Side-chain changes in a minibinder against a Terriglobus aquaticus peroxiredoxin

The target, a peroxiredoxin family protein from Terriglobus aquaticus: MPVGSMLPRFALPDSSTGREVHSEDLLSLGPLIISFFRGRWDPYCVTELEMWRDLYPEVRRRRALLIAVSPQTLRQGDFAVQQHELPFPLLRDEHCGVAEQLGIAYGVTAEMDRYYRSILVSLPFINSGRNVMDTAAGDAGRLPLPATFLVAGEGQIRFAEGYADHRVRPEPRDVLALL

The starting binder, 94 residues long: MRFKYLSELTEEELERIGEEVVEAIKTDPEAREEFIKWLGRQLGGIIIDDEEDEETLPPEYQEKLQRLRENPEEFFEPDPEWAYPFYRYLKRRR

In silico complex, binder last:
Amino acid sequence: MPVGSMLPRFALPDSSTGREVHSEDLLSLGPLIISFFRGRWDPYCVTELEMWRDLYPEVRRRRALLIAVSPQTLRQGDFAVQQHELPFPLLRDEHCGVAEQLGIAYGVTAEMDRYYRSILVSLPFINSGRNVMDTAAGDAGRLPLPATFLVAGEGQIRFAEGYADHRVRPEPRDVLALL
Amino acid sequence: MRFKYLSELTEEELERIGEEVVEAIKTDPEAREEFIKWLGRQLGGIIIDDEEDEETLPPEYQEKLQRLRENPEEFFEPDPEWAYPFYRYLKRRR
Repeated sequence: MPVGSMLPRFALPDSSTGREVHSEDLLSLGPLIISFFRGRWDPYCVTELEMWRDLYPEVRRRRALLIAVSPQTLRQGDFAVQQHELPFPLLRDEHCGVAEQLGIAYGVTAEMDRYYRSILVSLPFINSGRNVMDTAAGDAGRLPLPATFLVAGEGQIRFAEGYADHRVRPEPRDVLALL
Repeated sequence: MRFKYLSELTEEELERIGEEVVEAIKTDPEAREEFIKWLGRQLGGIIIDDEEDEETLPPEYQEKLQRLRENPEEFFEPDPEWAYPFYRYLKRRR
């Protein structure tokens, strides 16, 4: 989505509570940072989440909120919240529906799925809860490009950056400085 | 003490970090144990907190984990950037 457009409305479950979180409710509380990430299995994503954790007191001091969004099952998302002590919600974007609306979703090829399995990452297990013991090739689905959005309280996107190269992402401090 | 962000690291710095992480895993039993636990938590929700959890995995997974214990470069060599989050994890524990 281009900067200047309005954030599409969404409702996604919180990984820790299972309850639906509505984008309108978040925006009613002030500016919103949305960090899309691939999963807790991606070391670049983990580093970024921990950077946001460390910066979150400043996000709150500026009267803003942050949410993280990934396709992982609620259980996998809650593991990330607990393991990394995330002070913000991690919402499940099942099948990357919201990421696709924002133009940052891509399909995982069989070749990429084989690579991830070779390093002990089973996307069907992580994102859909399929049995990790099932080693047959499966539908790996979609992943988001790692991306950061800054949305004003009235819903206008003020910053939007995501990159095809999964190693590249906006610096959290640079995004924070825009508040 | 603050770590550089990934965007601030040069390719040479990442190579050195990858080599240091691989060397630590190969030579320091505590770092090796932490690597396996880190893999379980980071890569798929396979929680390998003790020997009993690992023994419940399919044999091919157990063989893969054993191979990675002995040859961590197989995990990091294709993409040395994957070493940096673990490098930071190891350094923060000290």

The site on the target included a loop from Arg40 to Asp42, the helix after it from Pro43 to Asp54, and a helical face bearing Gln76, Phe79 and Gln83. It also took in a largely hydrophobic stretch with Ile119, Leu120, Val121, Phe125, Val132 and Met133. Every structure and outcome here was computed rather than measured. Each trial was made from, and compared with, the best design up to that point, called the template.

Trial 1, Arg41Phe, gave a much higher predicted affinity. Both residues, in the binder's second helix, made a backbone hydrogen bond to target Arg40, but phenylalanine also packed against that arginine and target Phe79. An aromatic ring probably suited this surface better than another positive charge. Elsewhere, binder Gln42 gained a hydrogen bond, while Lys64 and Glu81 lost theirs. Phe41 entered the template.

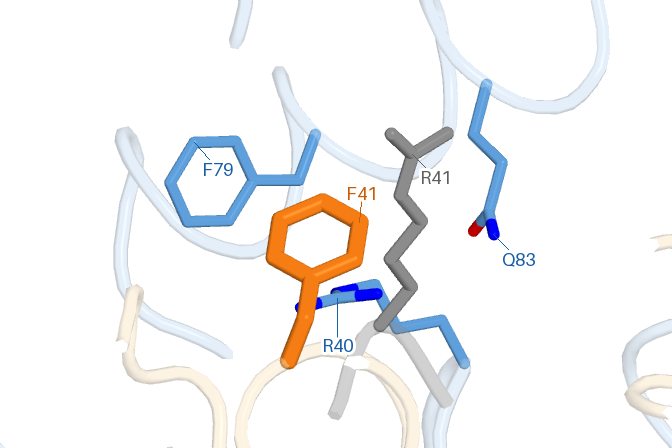
Arg41Phe beside target Arg40, Phe79 and Gln83, with the old side chain gray, the new one orange and target residues blue. Each close-up shows one of several predicted models, with close polar atoms joined by dashes; the text goes by what most predictions agree on, which may be fewer bonds.

Trial 2, Gly44Glu, scored below the template. The glycine, also in the second helix, had only grazed target Leu120, Phe125 and Ile126. Glutamate lay against Phe125 and hydrogen-bonded to Gln76 and the backbone of Val121 and Ser122. The cost of putting a long, charged side chain in these greasy surroundings may have outweighed the new bonds.

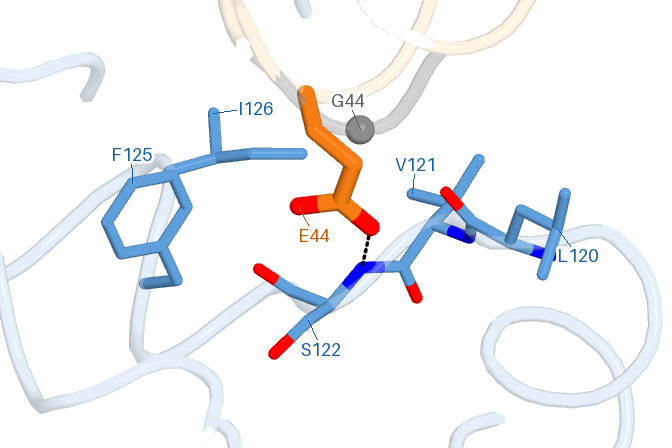
Gly44Glu with target Leu120, Val121, Ser122, Phe125 and Ile126.

In trial 3, Ser7Thr raised predicted affinity and was kept. Serine, in the binder's N-terminal loop, had made only marginal contact with target Thr47 and Met51. Threonine rested against target Tyr44, so its extra methyl group plausibly supplied a little hydrophobic packing.

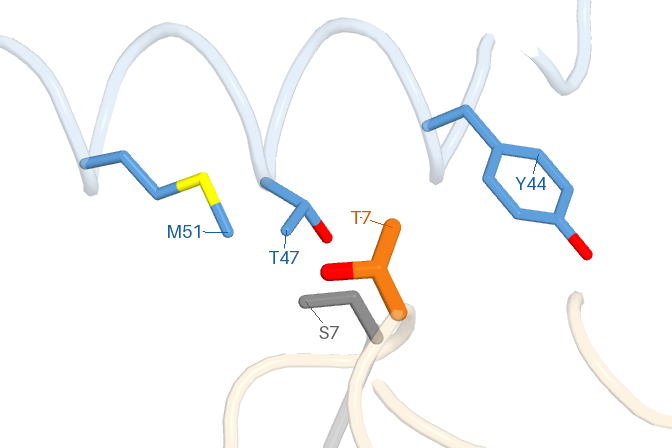
Ser7Thr near target Tyr44, Thr47 and Met51.

Trial 4 paired Gly44Asn with Glu55Lys and scored above the template. Where glycine had offered little, Asn44 packed against target Phe125, hydrogen-bonded to the backbone of Leu120 and Ser122, and used its own backbone to bond to Gln76, a partner that binder Gly45 lost. A short, neutral amide seemed to fit this loop better than glutamate had. Position 55, in the third helix, had no persistent contact before or after, but the two effects were not separated. Both changes were carried forward.

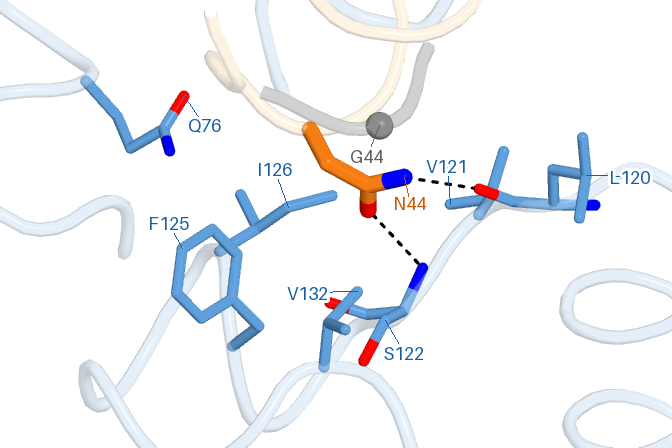
Gly44Asn among target residues including Gln76, Leu120, Ser122 and Phe125.

Trial 5, Ile46Val, left predicted affinity about the same and was not adopted. The smaller loop residue still touched target Phe125 but no longer reached Val132, suggesting that this contact was dispensable.

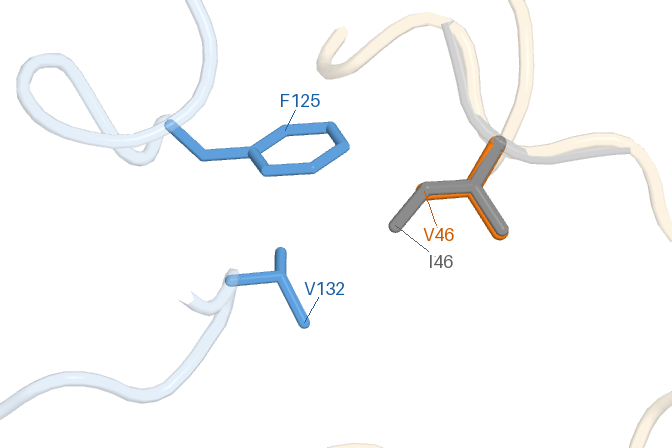
Ile46Val beside target Phe125 and Val132.

With Phe41Glu, trial 6 had a lower predicted affinity. Glutamate retained the backbone hydrogen bond to target Arg40 and the contact with Phe79, but lost the packing against Arg40 and formed no salt bridge with it. An opposite charge was apparently no substitute for the ring.

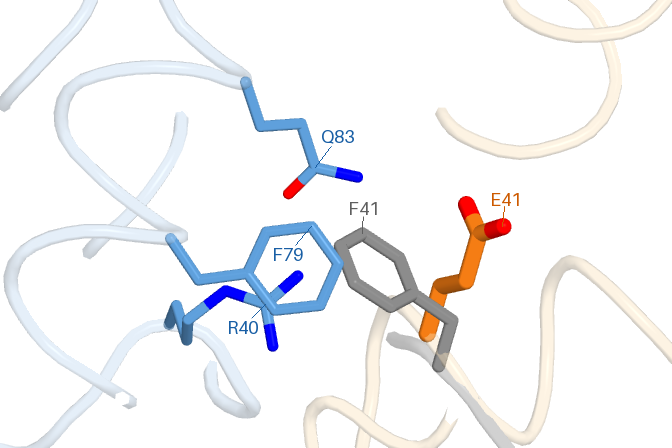
Phe41Glu with target Arg40, Phe79 and Gln83.

Trial 7 combined Arg2Asn, Leu43Asn, Tyr61Ile and Leu65Met, and fell far below the template. Binder position 2 lost its salt bridge to target Asp54. In the fourth helix, Ile61 held on to target Leu120 but gave up the tyrosine's contacts with Val132 and Met133, and position 65 lost a faint touch on Leu120. Asn43 still met target Leu120 and Val121 and added hydrogen bonds to the backbone of Ile119 and Leu120. Poorer hydrophobic coverage was a plausible cause, though no single change could be blamed.

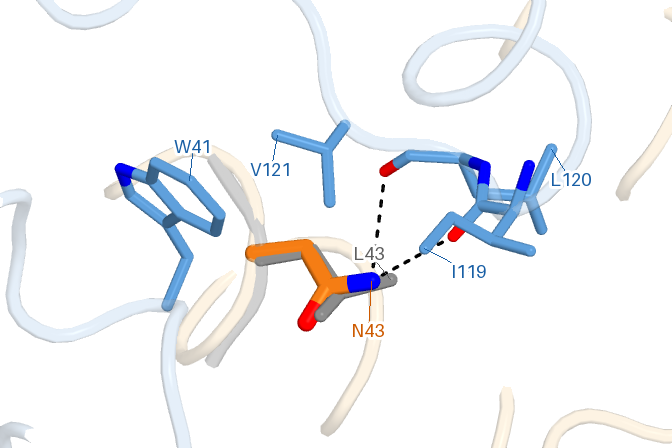
Leu43Asn near target Trp41, Ile119, Leu120 and Val121.

Trial 8, Asp79Glu, lowered predicted affinity sharply. The aspartate, in a binder loop, had hydrogen-bonded to target Tyr115, whereas the variant could not be placed reliably on the target. The loop may have had no room for a longer side chain, but there were no trustworthy new contacts to explain so large a drop.

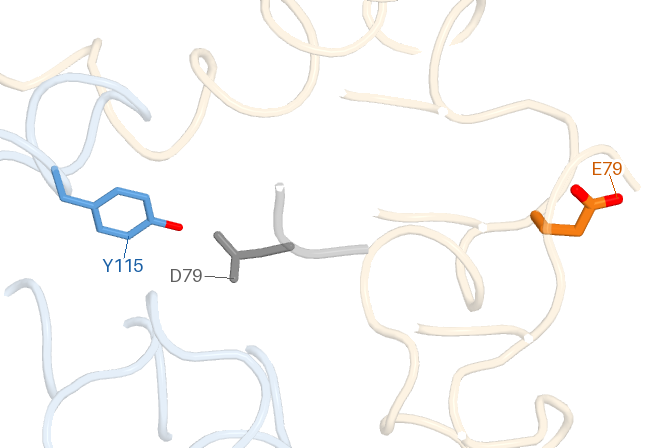
Asp79Glu beside target Tyr115, with the variant laid onto the template's pose.

Leu68Tyr and Glu81Asp, in trial 9, scored about level with the template. Tyr68, in the fourth helix, stayed against target Leu120 and added a hydrogen bond to the backbone of Ser118. Asp81, in the sixth, stayed against target Tyr44 and added a hydrogen bond to it. Such bonds may simply have replaced bonds to water. Neither change was kept.

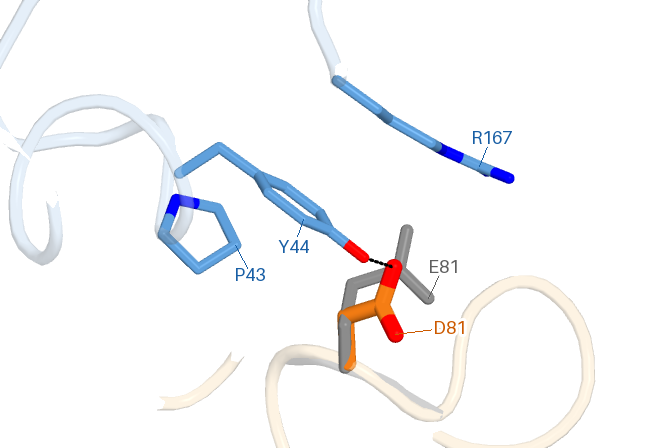
Glu81Asp with target Pro43, Tyr44 and Arg167.

Trial 10 made Tyr5Ile, Leu6Tyr, Ile46Gln and Tyr61Arg, and predicted affinity was far lower. In the template, Tyr5 lay across target Thr47, Glu50 and Met51 and hydrogen-bonded to Asp54, while Leu6 covered Pro43, Tyr44 and Thr47. Binder Ile46 and Tyr61 sat on the hydrophobic stretch. The variant had no dependable binding mode, perhaps because one patch was reshaped while the other was made polar.

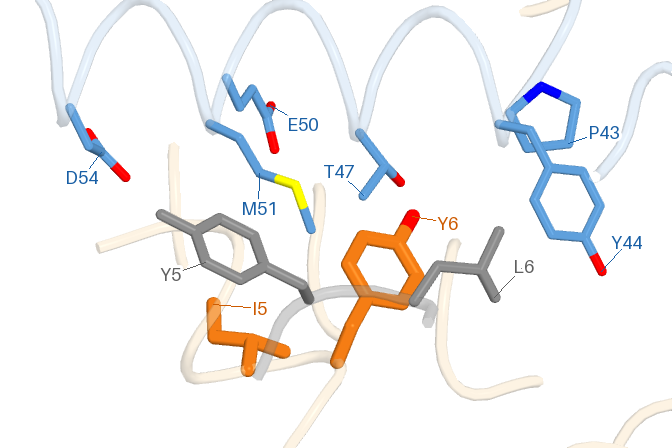
Tyr5Ile and Leu6Tyr, overlaid on the template's pose, with target Pro43, Tyr44, Thr47, Glu50, Met51 and Asp54.

Trial 11, Phe41Ser, scored far below the template. Like glutamate, serine preserved the backbone hydrogen bond and touched target Phe79, but did not pack against Arg40. Its small size may explain why it fared worse still.

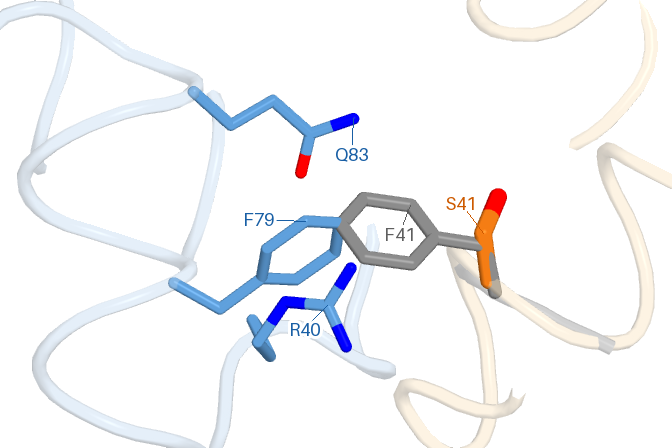
Phe41Ser beside target Arg40, Phe79 and Gln83.

In trial 12, Arg2Lys made no appreciable difference to predicted affinity, and arginine stayed. Near the binder's N-terminus, it had formed a salt bridge with target Asp54 while lying close to the like charge of Arg53. Lysine engaged neither steadily, so the lost attraction and repulsion may have cancelled.

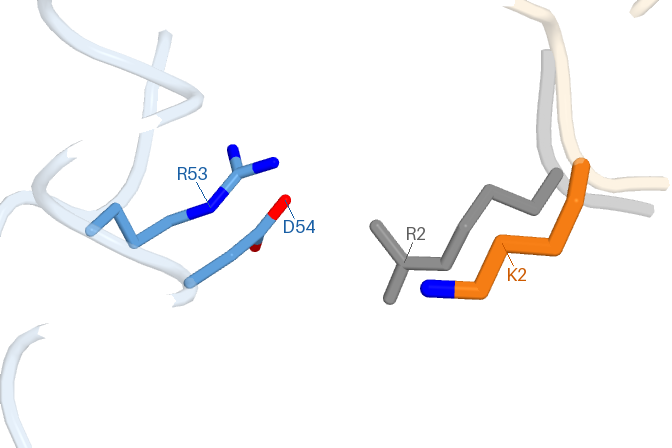
Arg2Lys near target Arg53 and Asp54.

Trial 13, Gln42Glu, gave a lower predicted affinity. This second-helix position kept its hydrogen bond to target Gln83 but traded a bond to the backbone of Arg40 for a salt bridge with that residue. A carboxylate cannot donate hydrogen bonds and is costly to strip of water, either of which could have made this a poor exchange.

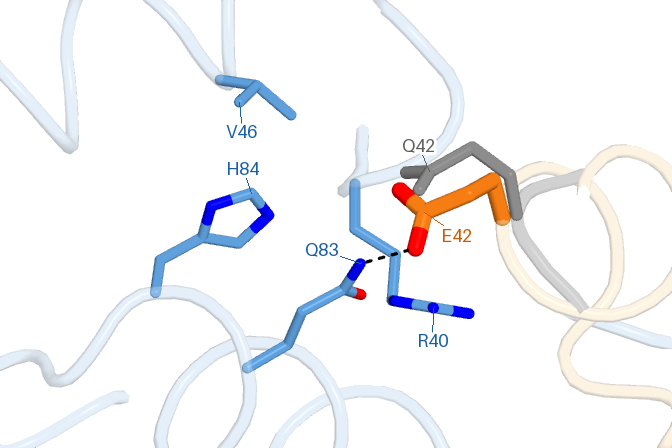
Gln42Glu with target Arg40, Val46, Gln83 and His84.

Trial 14 combined Gln42Asn, Lys64Gln, Asp79Asn and Pro85Phe, and scored above the template. Phe85, in the sixth helix, reached target Val46 as well as Pro43, which proline had already touched. Asn79 packed against target Ile119 instead of bonding to Tyr115. Asn42 kept its bond to target Gln83 and Gln64 its contact with Leu120, though both positions lost hydrogen bonds to the target backbone. Binder Phe41 also gained contact with Gln83. Broader packing may have outweighed the lost bonds, but the credit belonged to the group, and all four changes were kept.

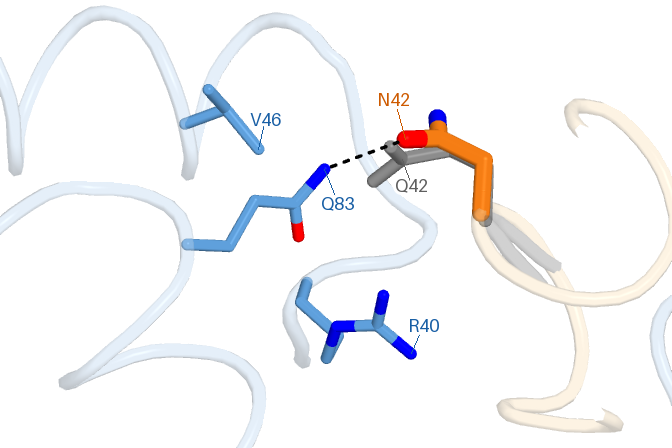
Gln42Asn beside target Arg40, Val46 and Gln83.

In trial 15, Tyr5Trp, Leu39Lys, Leu43Trp and Phe85Arg produced a far lower predicted affinity. No reliable complex emerged, so only the old contacts offered clues. Charges replaced binder Leu39, which had rested on target Leu120, and Phe85, which had covered Pro43 and Val46. The tryptophans may also have been too bulky, at position 5 against the target helix and at 43 against Leu120 and Val121.

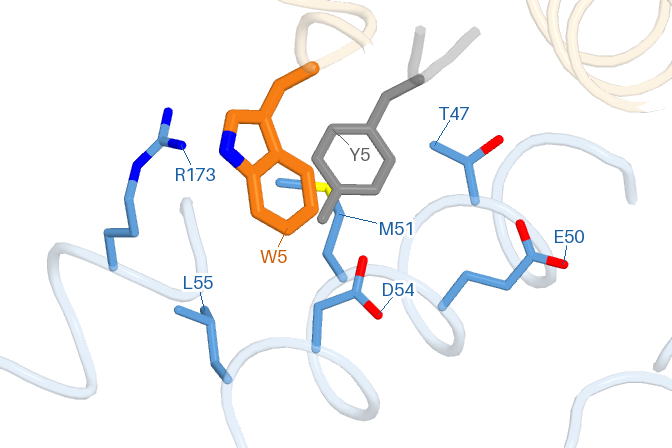
Tyr5Trp with target Thr47, Glu50, Met51, Asp54, Leu55 and Arg173.

The best design overall came from trial 14: MRFKYLTELTEEELERIGEEVVEAIKTDPEAREEFIKWLGFNLNGIIIDDEEDEKTLPPEYQEQLQRLRENPEEFFEPNPEWAYFFYRYLKRRR

It carried Ser7Thr, Arg41Phe, Gln42Asn, Gly44Asn, Glu55Lys, Lys64Gln, Asp79Asn and Pro85Phe. Its interface was modelled with confidence, and its predicted affinity was far higher than that of the start.

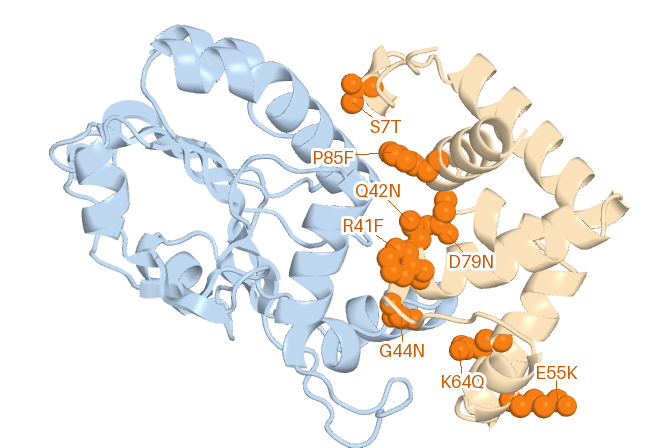
The final complex, with the target pale blue, the binder pale orange and side chains that differ from the start as orange spheres.

Against this target, the predictions most clearly favored phenylalanine at binder position 41, covering target Arg40 and Phe79. Nearby, they preferred neutral amides at 42 and 44, hydrogen-bonded to target Gln83 and the backbone around Leu120. Threonine was favored over serine at 7, although its contact was not evident in the final model.

The favored design also covered two broad surfaces with hydrophobic or aromatic side chains, most of them changed only in groups. Binder Leu39, Leu43, Ile46, Tyr61 and Leu68 lay on the target stretch from Leu120 to Met133, while Tyr5, Leu6, Trp82 and Phe85 lay along the helix beginning at Pro43. The predictions argued against glutamate at 41, 42, 44 or 79, serine at 41, and several polar or bulky replacements at once on those surfaces. An extra hydrogen bond or salt bridge was no guarantee of higher predicted affinity.